# Shaping a nanobody against a Colwellia acetyltransferase

The target was a GNAT family acetyltransferase from Colwellia, or possibly one domain of it. The site combined strands and loops bearing hydrophobic side chains with an acidic stretch of helix.

Target sequence: MSDLFRQNIIVENRRVRLVPFTHESSAGLVDIVYDEETWLHMPNNIKNRKDFENYINETVSEREKDISYPFIIIDKASGKIAGSTRLALFDYDVMSLEMGWTWFCSEFRGTGLNKACKHALLNYLFSELGFERITFCVESTNTRSRKAVLKLGATEEGTMGKCFRHEDGNLYDYVMFSLLKDEWPKINREIFSEFNTF

Starting nanobody: QVQLQESGGGLEQPGGSLRLSCATSGVIFRIHSTGWYRQAPGKQRELVATFRYGGRTNYADFVEGRFTISRDNAKNTVYLQMNGLRPEDTAVYYCHAIILNPRSGPASEYWGQGTQVTVSS

Predicted complex (target, then binder):
């Protein structure tokens, strides 16, 4: 496998374009990251330019250190930056990774952009890179995200009880989901048909 | 709260061996990597070895095949077997972990307090 972290990965479909999270590509996030609703489900609380610069630097640094591959999500119709998502936990022996750390500004939540974003990435990972297994991990009470993952055609593999302590001091359960390469042709045809141009 | 506890340091002769252990405790979601760094007096902290998710290992050039990193998943413990010790290996050895946050945001780094390795000259 080529060193993916050194490659500039750009994926897109008819709705969305994902580009690597860089200092340049992330500059427009300043317009959307100071929204408390955006950060409601996250520990980050970006309140000022220093917080924003730290978030950018840390995110770019993760790719440089081979920890995660972050993307900027662009809504093609409007040209607006809509949020970010990441790939992490790469395992090239079994060809698996985890997709997540996804957030959208309020304008784009509930608009189908998450489905478009996931299609662009899943199709690339399964069809072009030959990944065998893509996982998603969602806090058990995050009903919206759990439903969104299930709507991608993912299989719930199980619940990890009290596996992470949040900033409020409480322990939370997380649910593991997966999509497999063998499942993808059928899922792509049946669930993601709007992205398969005919 | 995640804590890293090193053990196994001490005084050794040139050519001797030591085995360092790093036990991780607390609620741990997903470990991207665990590894060892060292810092000799007056020098910058430097990588010795890492063990990444998926079993991939990496070693600094100065290790020259003398050290081996390994993991016991049942004990949440990472080891550094140090053979062929030299006086220049004298340093404080630190356990290091990068742990992914299952929510949004960057990974978190964790460091142990260090264990002294001294190789007599």
């Amino acid at each position: 496998m080529s060193d993916l972290f050194r490659q500039n990965i750009i994926v897109e479909n008819r709705r969305v374009r994902l580009v690597p999270f860089t200092h340049e590509s992330s500059a427009g996030l300043v317009d959307i990251v100071y929204d408390e609703e955006t950060w409601l489900h996250m520990p980050n609380n970006i309140k000022n330019r220093k917080d924003f610069e730290n978030y950018i630097n840390e995110t770019v640094s993760e790719r440089e250190k081979d920890i995660s591959y972050p993307f900027i999500i662009i809504d093609k119709a409007s040209g607006k930056i809509a949020g970010s998502t990441r790939l992490a936990l790469f395992d090239y022996d079994v060809m698996s990774l985890e997709m997540g750390w996804t957030w959208f500004c309020s304008e784009f939540r509930g608009t189908g952009l998450n489905k478009a974003c996931k299609h662009a990435l899943l199709n690339y990972l399964f069809s072009e890179l030959g990944f065998e297994r893509i996982t998603f991990c969602v806090e058990s009470t995050n009903t919206r995200s759990r439903k969104a993952v299930l709507k991608l055609g993912a299989t719930e593999e199980g619940t990890m009880g009290k596996c992470f302590r949040h900033e409020d001091g409480n322990l939370y359960d997380y649910v593991m989901f997966s999509l497999l390469k063998d499942e993808w042709p059928k899922i792509n045809r049946e669930i993601f048909s709007e992205f398969n141009t005919f | 709260q995640v804590q890293l506890q090193e053990s196994g340091g001490g005084l050794e002769q040139p050519g001797g061996s030591l085995r360092l252990s790093c036990a991780t405790s607390g609620v741990i979601f997903r470990i991207h990597s665990t590894g060892w760094y060292r810092q000799a007096p007056g020098k910058q902290r430097e990588l010795v070895a890492t063990f990444r998710y998926g079993g991939r290992t990496n070693y600094a050039d100065f290790v020259e095949g003398r050290f081996t990193i390994s993991r016991d998943n049942a004990k949440n413990t990472v080891y550094l077997q140090m053979n062929g010790l030299r006086p220049e290996d004298t340093a404080v050895y630190y356990c290091h972990a990068i742990i992914l946050n299952p929510r949004s945001g960057p990974a978190s780094e964790y460091w142990g307090q260090g264990t002294q390795v001294t190789v007599s000259s």

All structures and outcomes described here came from computer predictions rather than experiments. Residues are numbered sequentially along each chain, not by an antibody scheme.

At the start, the nanobody's CDR1 reached target residues L89, E98 and F164, CDR2 met D66 and D91, and CDR3 spanned from W101 and F164 to the helix carrying E58 and E62. Each step made one or two swaps in the current lead, the best nanobody so far, and was compared with it.

## Step 1: S104Y and P106K

The CDR3 swaps S104Y and P106K brought a large predicted loss. S104 had only grazed target P43, N44 and W101, while P106 had rested against target E58. The variant could not be placed reliably, so its contacts were unknown. Tyrosine's bulk or the loss of proline's stiffness may have disturbed the loop. The starting design remained the current lead.

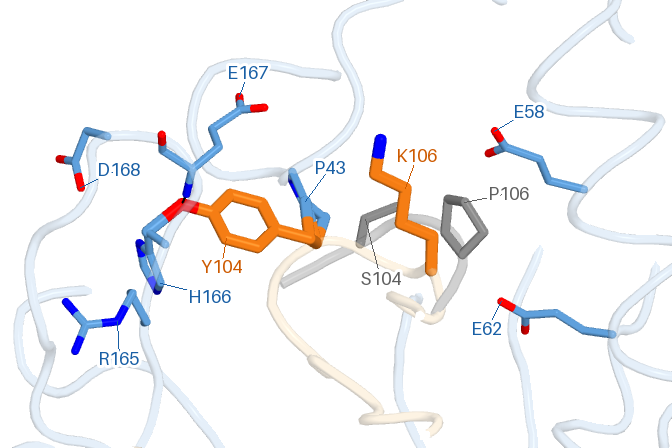
S104Y and P106K near target P43, E58 and E62, with old side chains gray, new ones orange and target residues blue. Here and below, any dashes link polar atoms that lie close in one sampled model; only those that persist from model to model count as bonds in the text.

## Step 2: R30L and L100V

With R30L in CDR1 and L100V in CDR3, predicted affinity decreased sharply. R30 had formed a salt bridge with target E98 and touched L89, while L100 had lain against target L89 and W101. No dependable binding mode emerged. Leucine cannot form a salt bridge and valine has a shorter reach than leucine, so either swap could have been responsible.

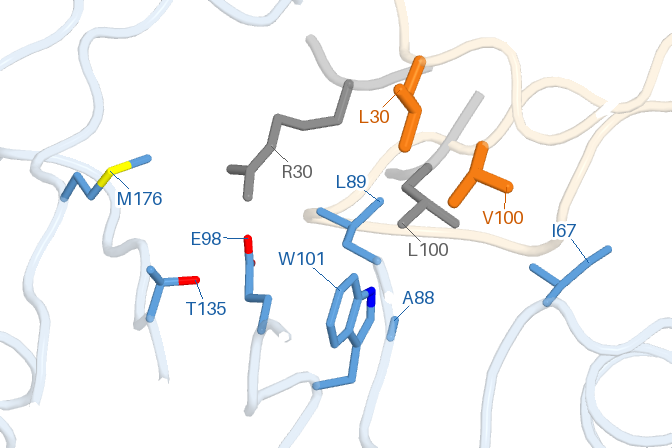
R30L and L100V beside target L89, E98 and W101.

## Step 3: R30L and L100F

Pairing R30L with L100F also greatly reduced predicted binding, leaving the nanobody's placement uncertain. This time the side chain facing target L89 and W101 grew. Losing the charge opposite target E98 was common to both steps, making R30L a suspect, though neither step tested it alone.

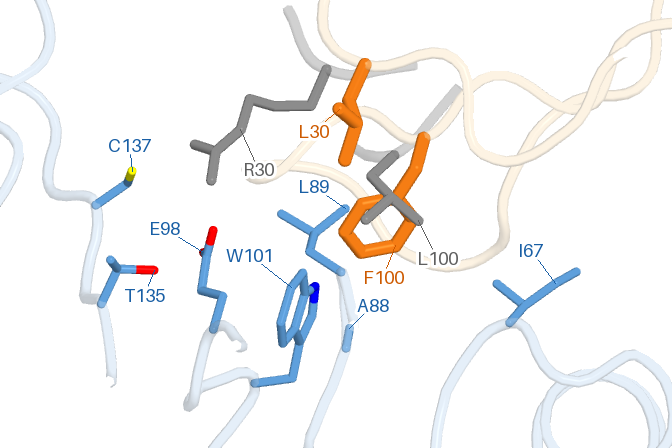
L100F and R30L with target I67, L89, E98 and W101.

## Step 4: V27I and P106D

The variant carrying V27I in CDR1 and P106D in CDR3 was expected to be a much weaker binder. V27 had nestled against target C163, F164 and L171, and P106 against E58. Aspartate might have been repelled by the acidic helix, or isoleucine might have crowded its neighbors, but there was no trustworthy complex to inspect.

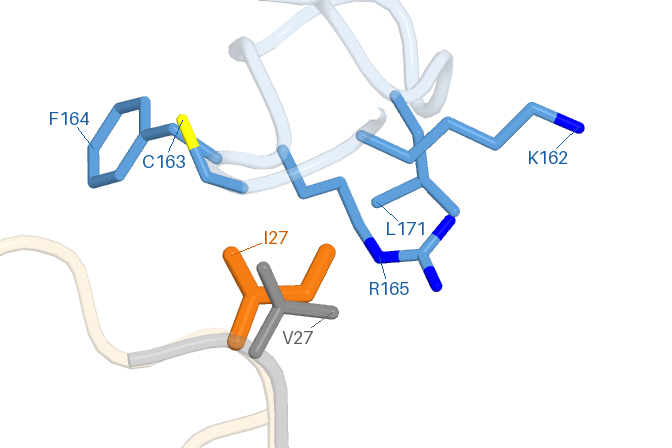
V27I, laid onto the earlier design's pose, near target C163, F164 and L171.

## Step 5: Y53H and S104G

Predicted affinity increased with Y53H in CDR2 and S104G in CDR3. The smaller histidine ring kept tyrosine's contacts with target L89 and D91, and glycine, like serine, only brushed target P43, N44 and W101. Elsewhere, nanobody V27 lost touch with target F164 and L171.

These contacts did not explain the gain, although glycine may have eased a turn in the loop. Both swaps entered the current lead.

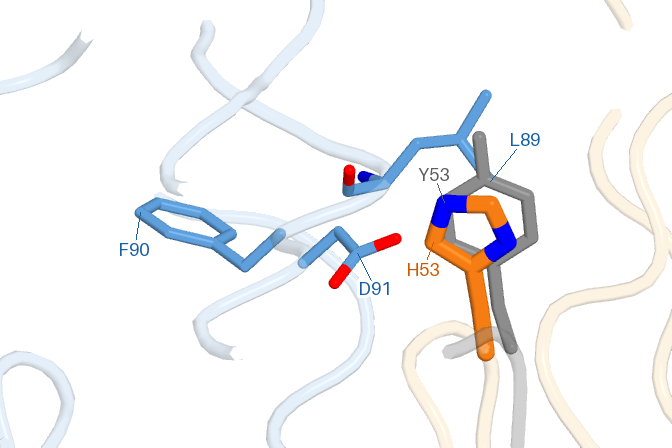
Y53H next to target L89, F90 and D91.

## Step 6: G54Y and P102F

Combining G54Y in CDR2 with P102F in CDR3 gave a steep predicted loss. G54 had skimmed target D91 and D93, and P102 had sat against the rings of target F164 and Y174. The variant had no convincing placement. Phenylalanine often suits aromatic neighbors, but proline's compact shape may have mattered here, or tyrosine may not have fitted at 54.

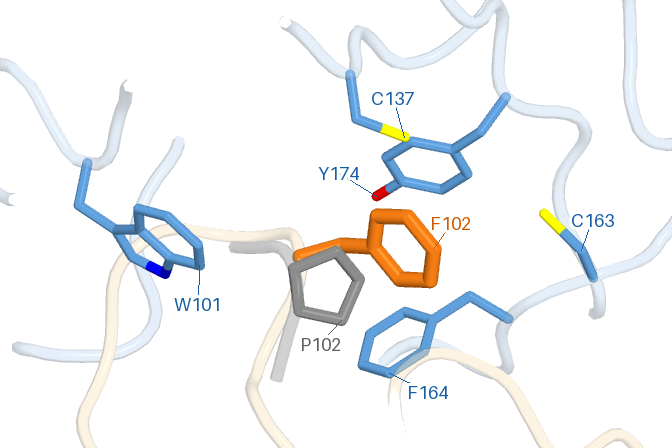
P102F among target W101, F164 and Y174.

## Step 7: L100G

On its own, L100G in CDR3 strongly reduced predicted binding. The leucine had covered target L89, and without it the modelled complex became unreliable. Glycine removes hydrophobic surface and loosens the backbone, so L100 probably helped seat the loop.

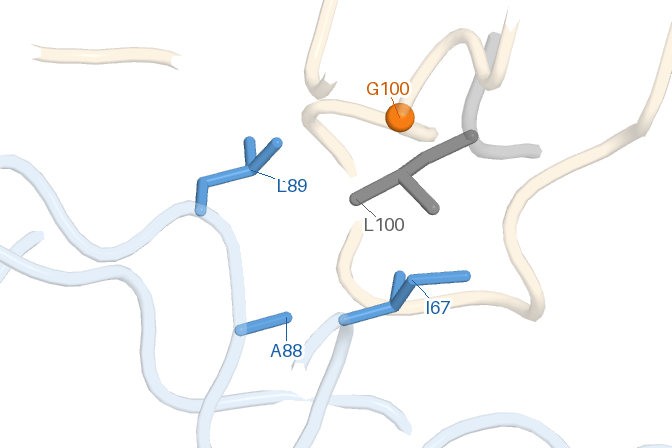
L100G facing target I67, A88 and L89.

## Step 8: G54K

Predicted affinity decreased with the CDR2 swap G54K. Glycine had lain just within reach of target D91 and D93, but lysine made no lasting target contact despite its complementary charge. A nearby acid does not guarantee a salt bridge, and this position may have depended on glycine's small size or backbone freedom.

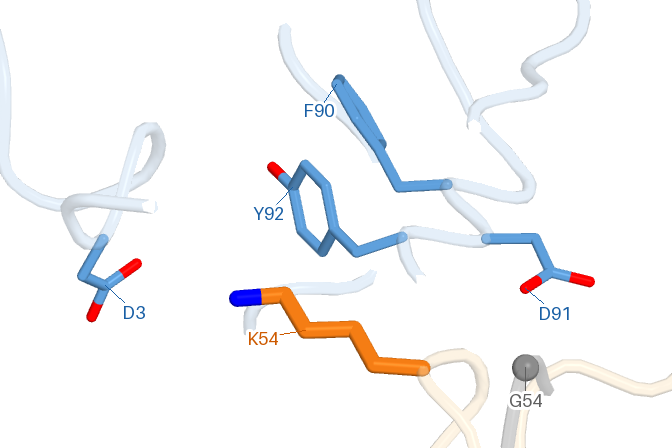
G54K near target D3, D91 and Y92.

## Step 9: R30M and G105A

A large predicted loss followed R30M in CDR1 and G105A in CDR3. R30 had paired with target E98 while touching L89 and W101, and the G105 backbone had hydrogen-bonded to target N44. The new contacts could not be determined. Methionine keeps much of arginine's length but none of its charge, while alanine restricts the backbone; either could have hurt.

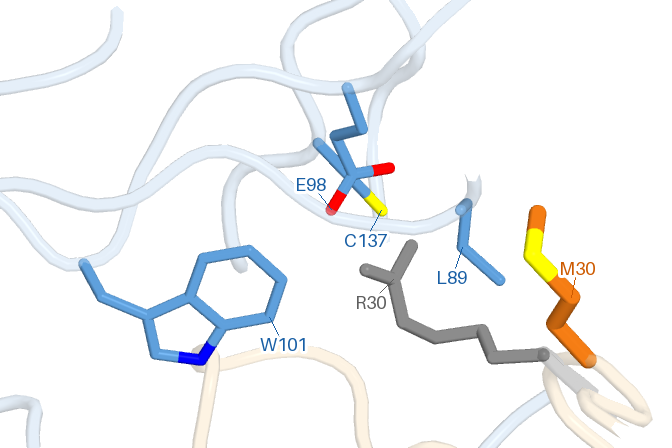
R30M, overlaid on the earlier design's pose, with target L89, E98 and W101.

## Step 10: F29L and L100D

With F29L in CDR1 and L100D in CDR3, the nanobody was expected to bind far more weakly. F29 had pressed against target C137, M160 and C163, and L100 against L89. No credible arrangement was found afterward. Shrinking one hydrophobic side chain and making the other charged plausibly weakened both patches.

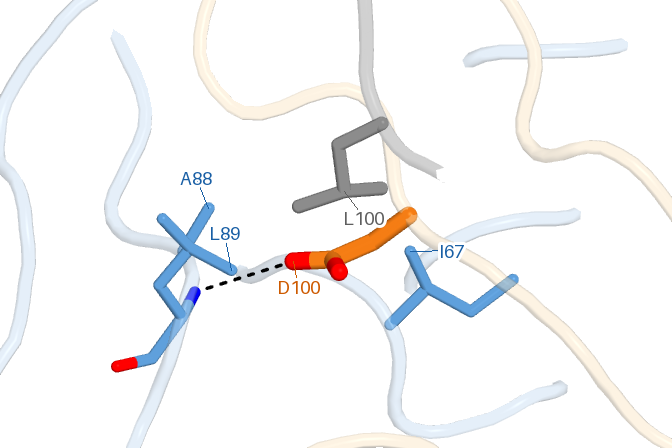
L100D opposite target I67, A88 and L89.

## Step 11: H32I and I99Q

H32I in CDR1 and I99Q in CDR3 produced a large predicted gain. H32 had hydrogen-bonded to the backbone of target D66 and touched I67. Isoleucine gave up that bond but reached both I67 and L89, a natural hydrophobic match. Q99 met target F164, whereas I99 had lacked a steady partner.

Nanobody R52 also traded its salt bridge with target D66 for hydrogen bonds to the K65 and D66 backbone, and nanobody R30 picked up target C137. The benefit could not be assigned to either swap alone, and both joined the current lead.

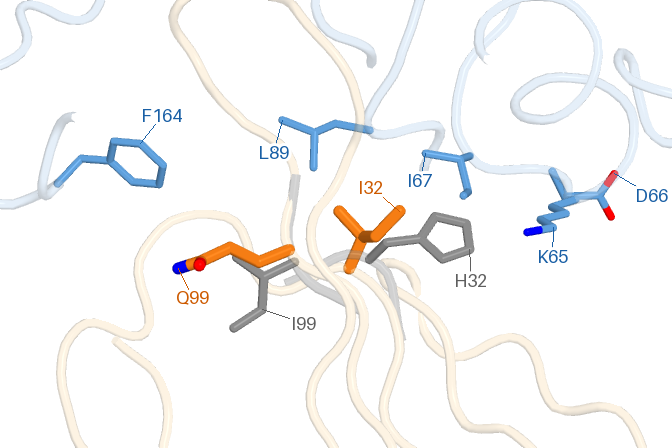
H32I and I99Q with target D66, I67, L89 and F164.

## Step 12: N101H

The CDR3 swap N101H reduced predicted binding. Histidine preserved asparagine's backbone hydrogen bond to target W101 and its contact with target F164, so the contacts offered no explanation. Asparagine stayed.

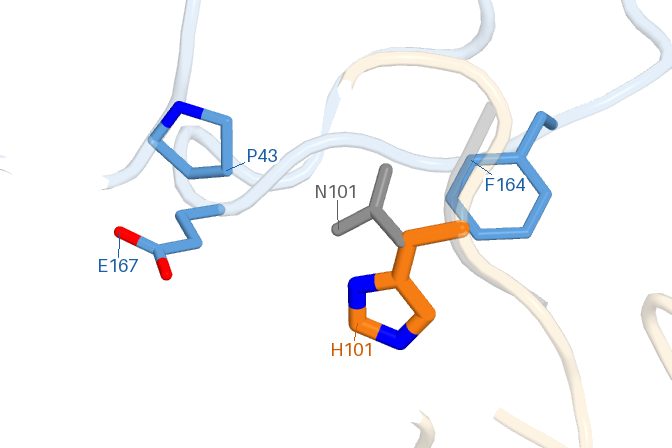
N101H beside target P43, F164 and E167.

## Step 13: P106F

Predicted binding improved with P106F in CDR3. Proline had touched only target E58, but phenylalanine lay along Y55, E58, T59 and E62 of the helix and reached R86 on a strand. Nanobody G105 also gained a backbone hydrogen bond to R86.

The broad ring probably covered surface that proline had left open, since even charged side chains offer nonpolar stems to lean on. P106F was carried into the current lead.

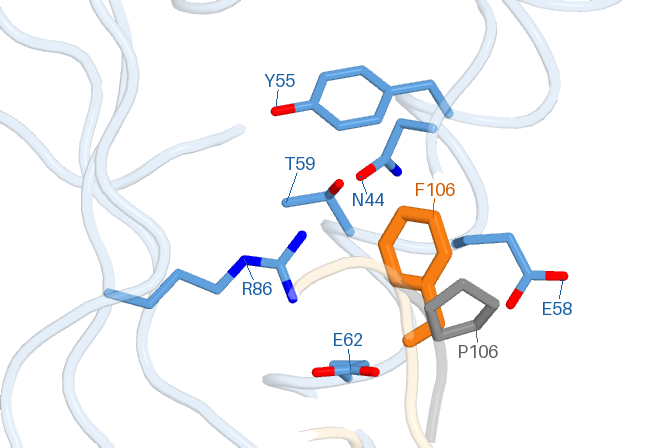
P106F with target Y55, E58, T59, E62 and R86.

## Step 14: R30P

After R30P in CDR1, predicted affinity decreased steeply. Arginine had supplied the salt bridge to target E98 and contact with L89, and the variant could not be positioned with confidence. Proline may have distorted the loop, but the missing charge was shared with the leucine and methionine variants, suggesting that the bridge mattered.

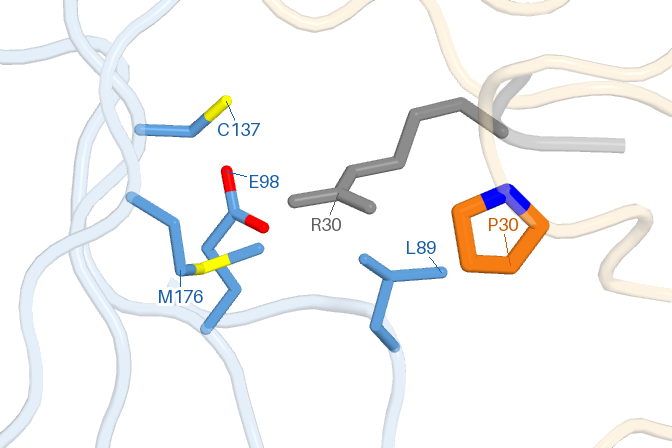
R30P near target L89, E98 and C137.

## Step 15: R56A and F106W

R56A in CDR2 together with F106W in CDR3 led to a predicted loss. Alanine gave up arginine's salt bridge and packing with target D3. Tryptophan kept target Y55 and E58 and added N54, but lost T59, E62 and R86, while nanobody V27 gained target R165. The missing bridge, a poorer ring fit or both may have been responsible, and neither swap was kept.

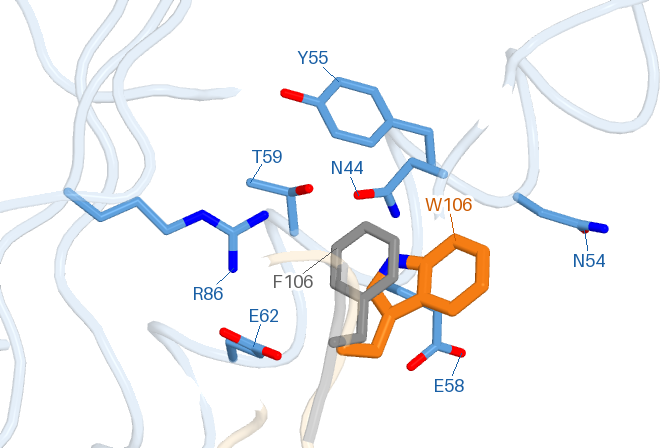
F106W alongside target N54, Y55, E58 and R86.

## The resulting nanobody

The best design came from step 13 and carried H32I, Y53H, I99Q, S104G and P106F. It was expected to be a much stronger binder than the start, and its interface was modelled with confidence.

Final sequence: QVQLQESGGGLEQPGGSLRLSCATSGVIFRIISTGWYRQAPGKQRELVATFRHGGRTNYADFVEGRFTISRDNAKNTVYLQMNGLRPEDTAVYYCHAIQLNPRGGFASEYWGQGTQVTVSS

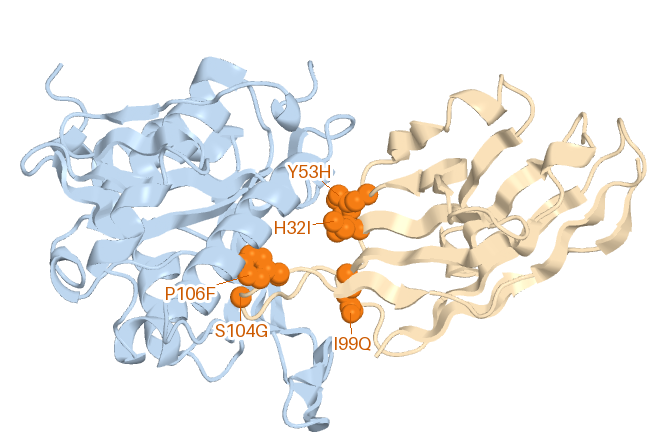
The whole final complex, with the target pale blue, the nanobody pale orange and side chains that differ from the start as orange spheres.

## What this target wants

The predictions favored hydrophobic cover over target I67 and L89, supplied by nanobody I32, I98 and L100, with arginine at 30 pairing with target E98. Around target F164, they favored a cluster including aromatic F29, polar Q99 and N101, and compact P102. Phenylalanine at 106 best suited the target helix, flanked by backbone hydrogen bonds from G105 and A107. In CDR2, the favored design kept arginines at 52 and 56, facing the target's K65–D66 backbone and D3.

Single swaps argued against proline at 30, lysine at 54, glycine at 100 and histidine at 101. Less directly, paired swaps cautioned against uncharged side chains at 30, other replacements for L100, bulky rings at 54, 102 or 104, and a charge or tryptophan at 106.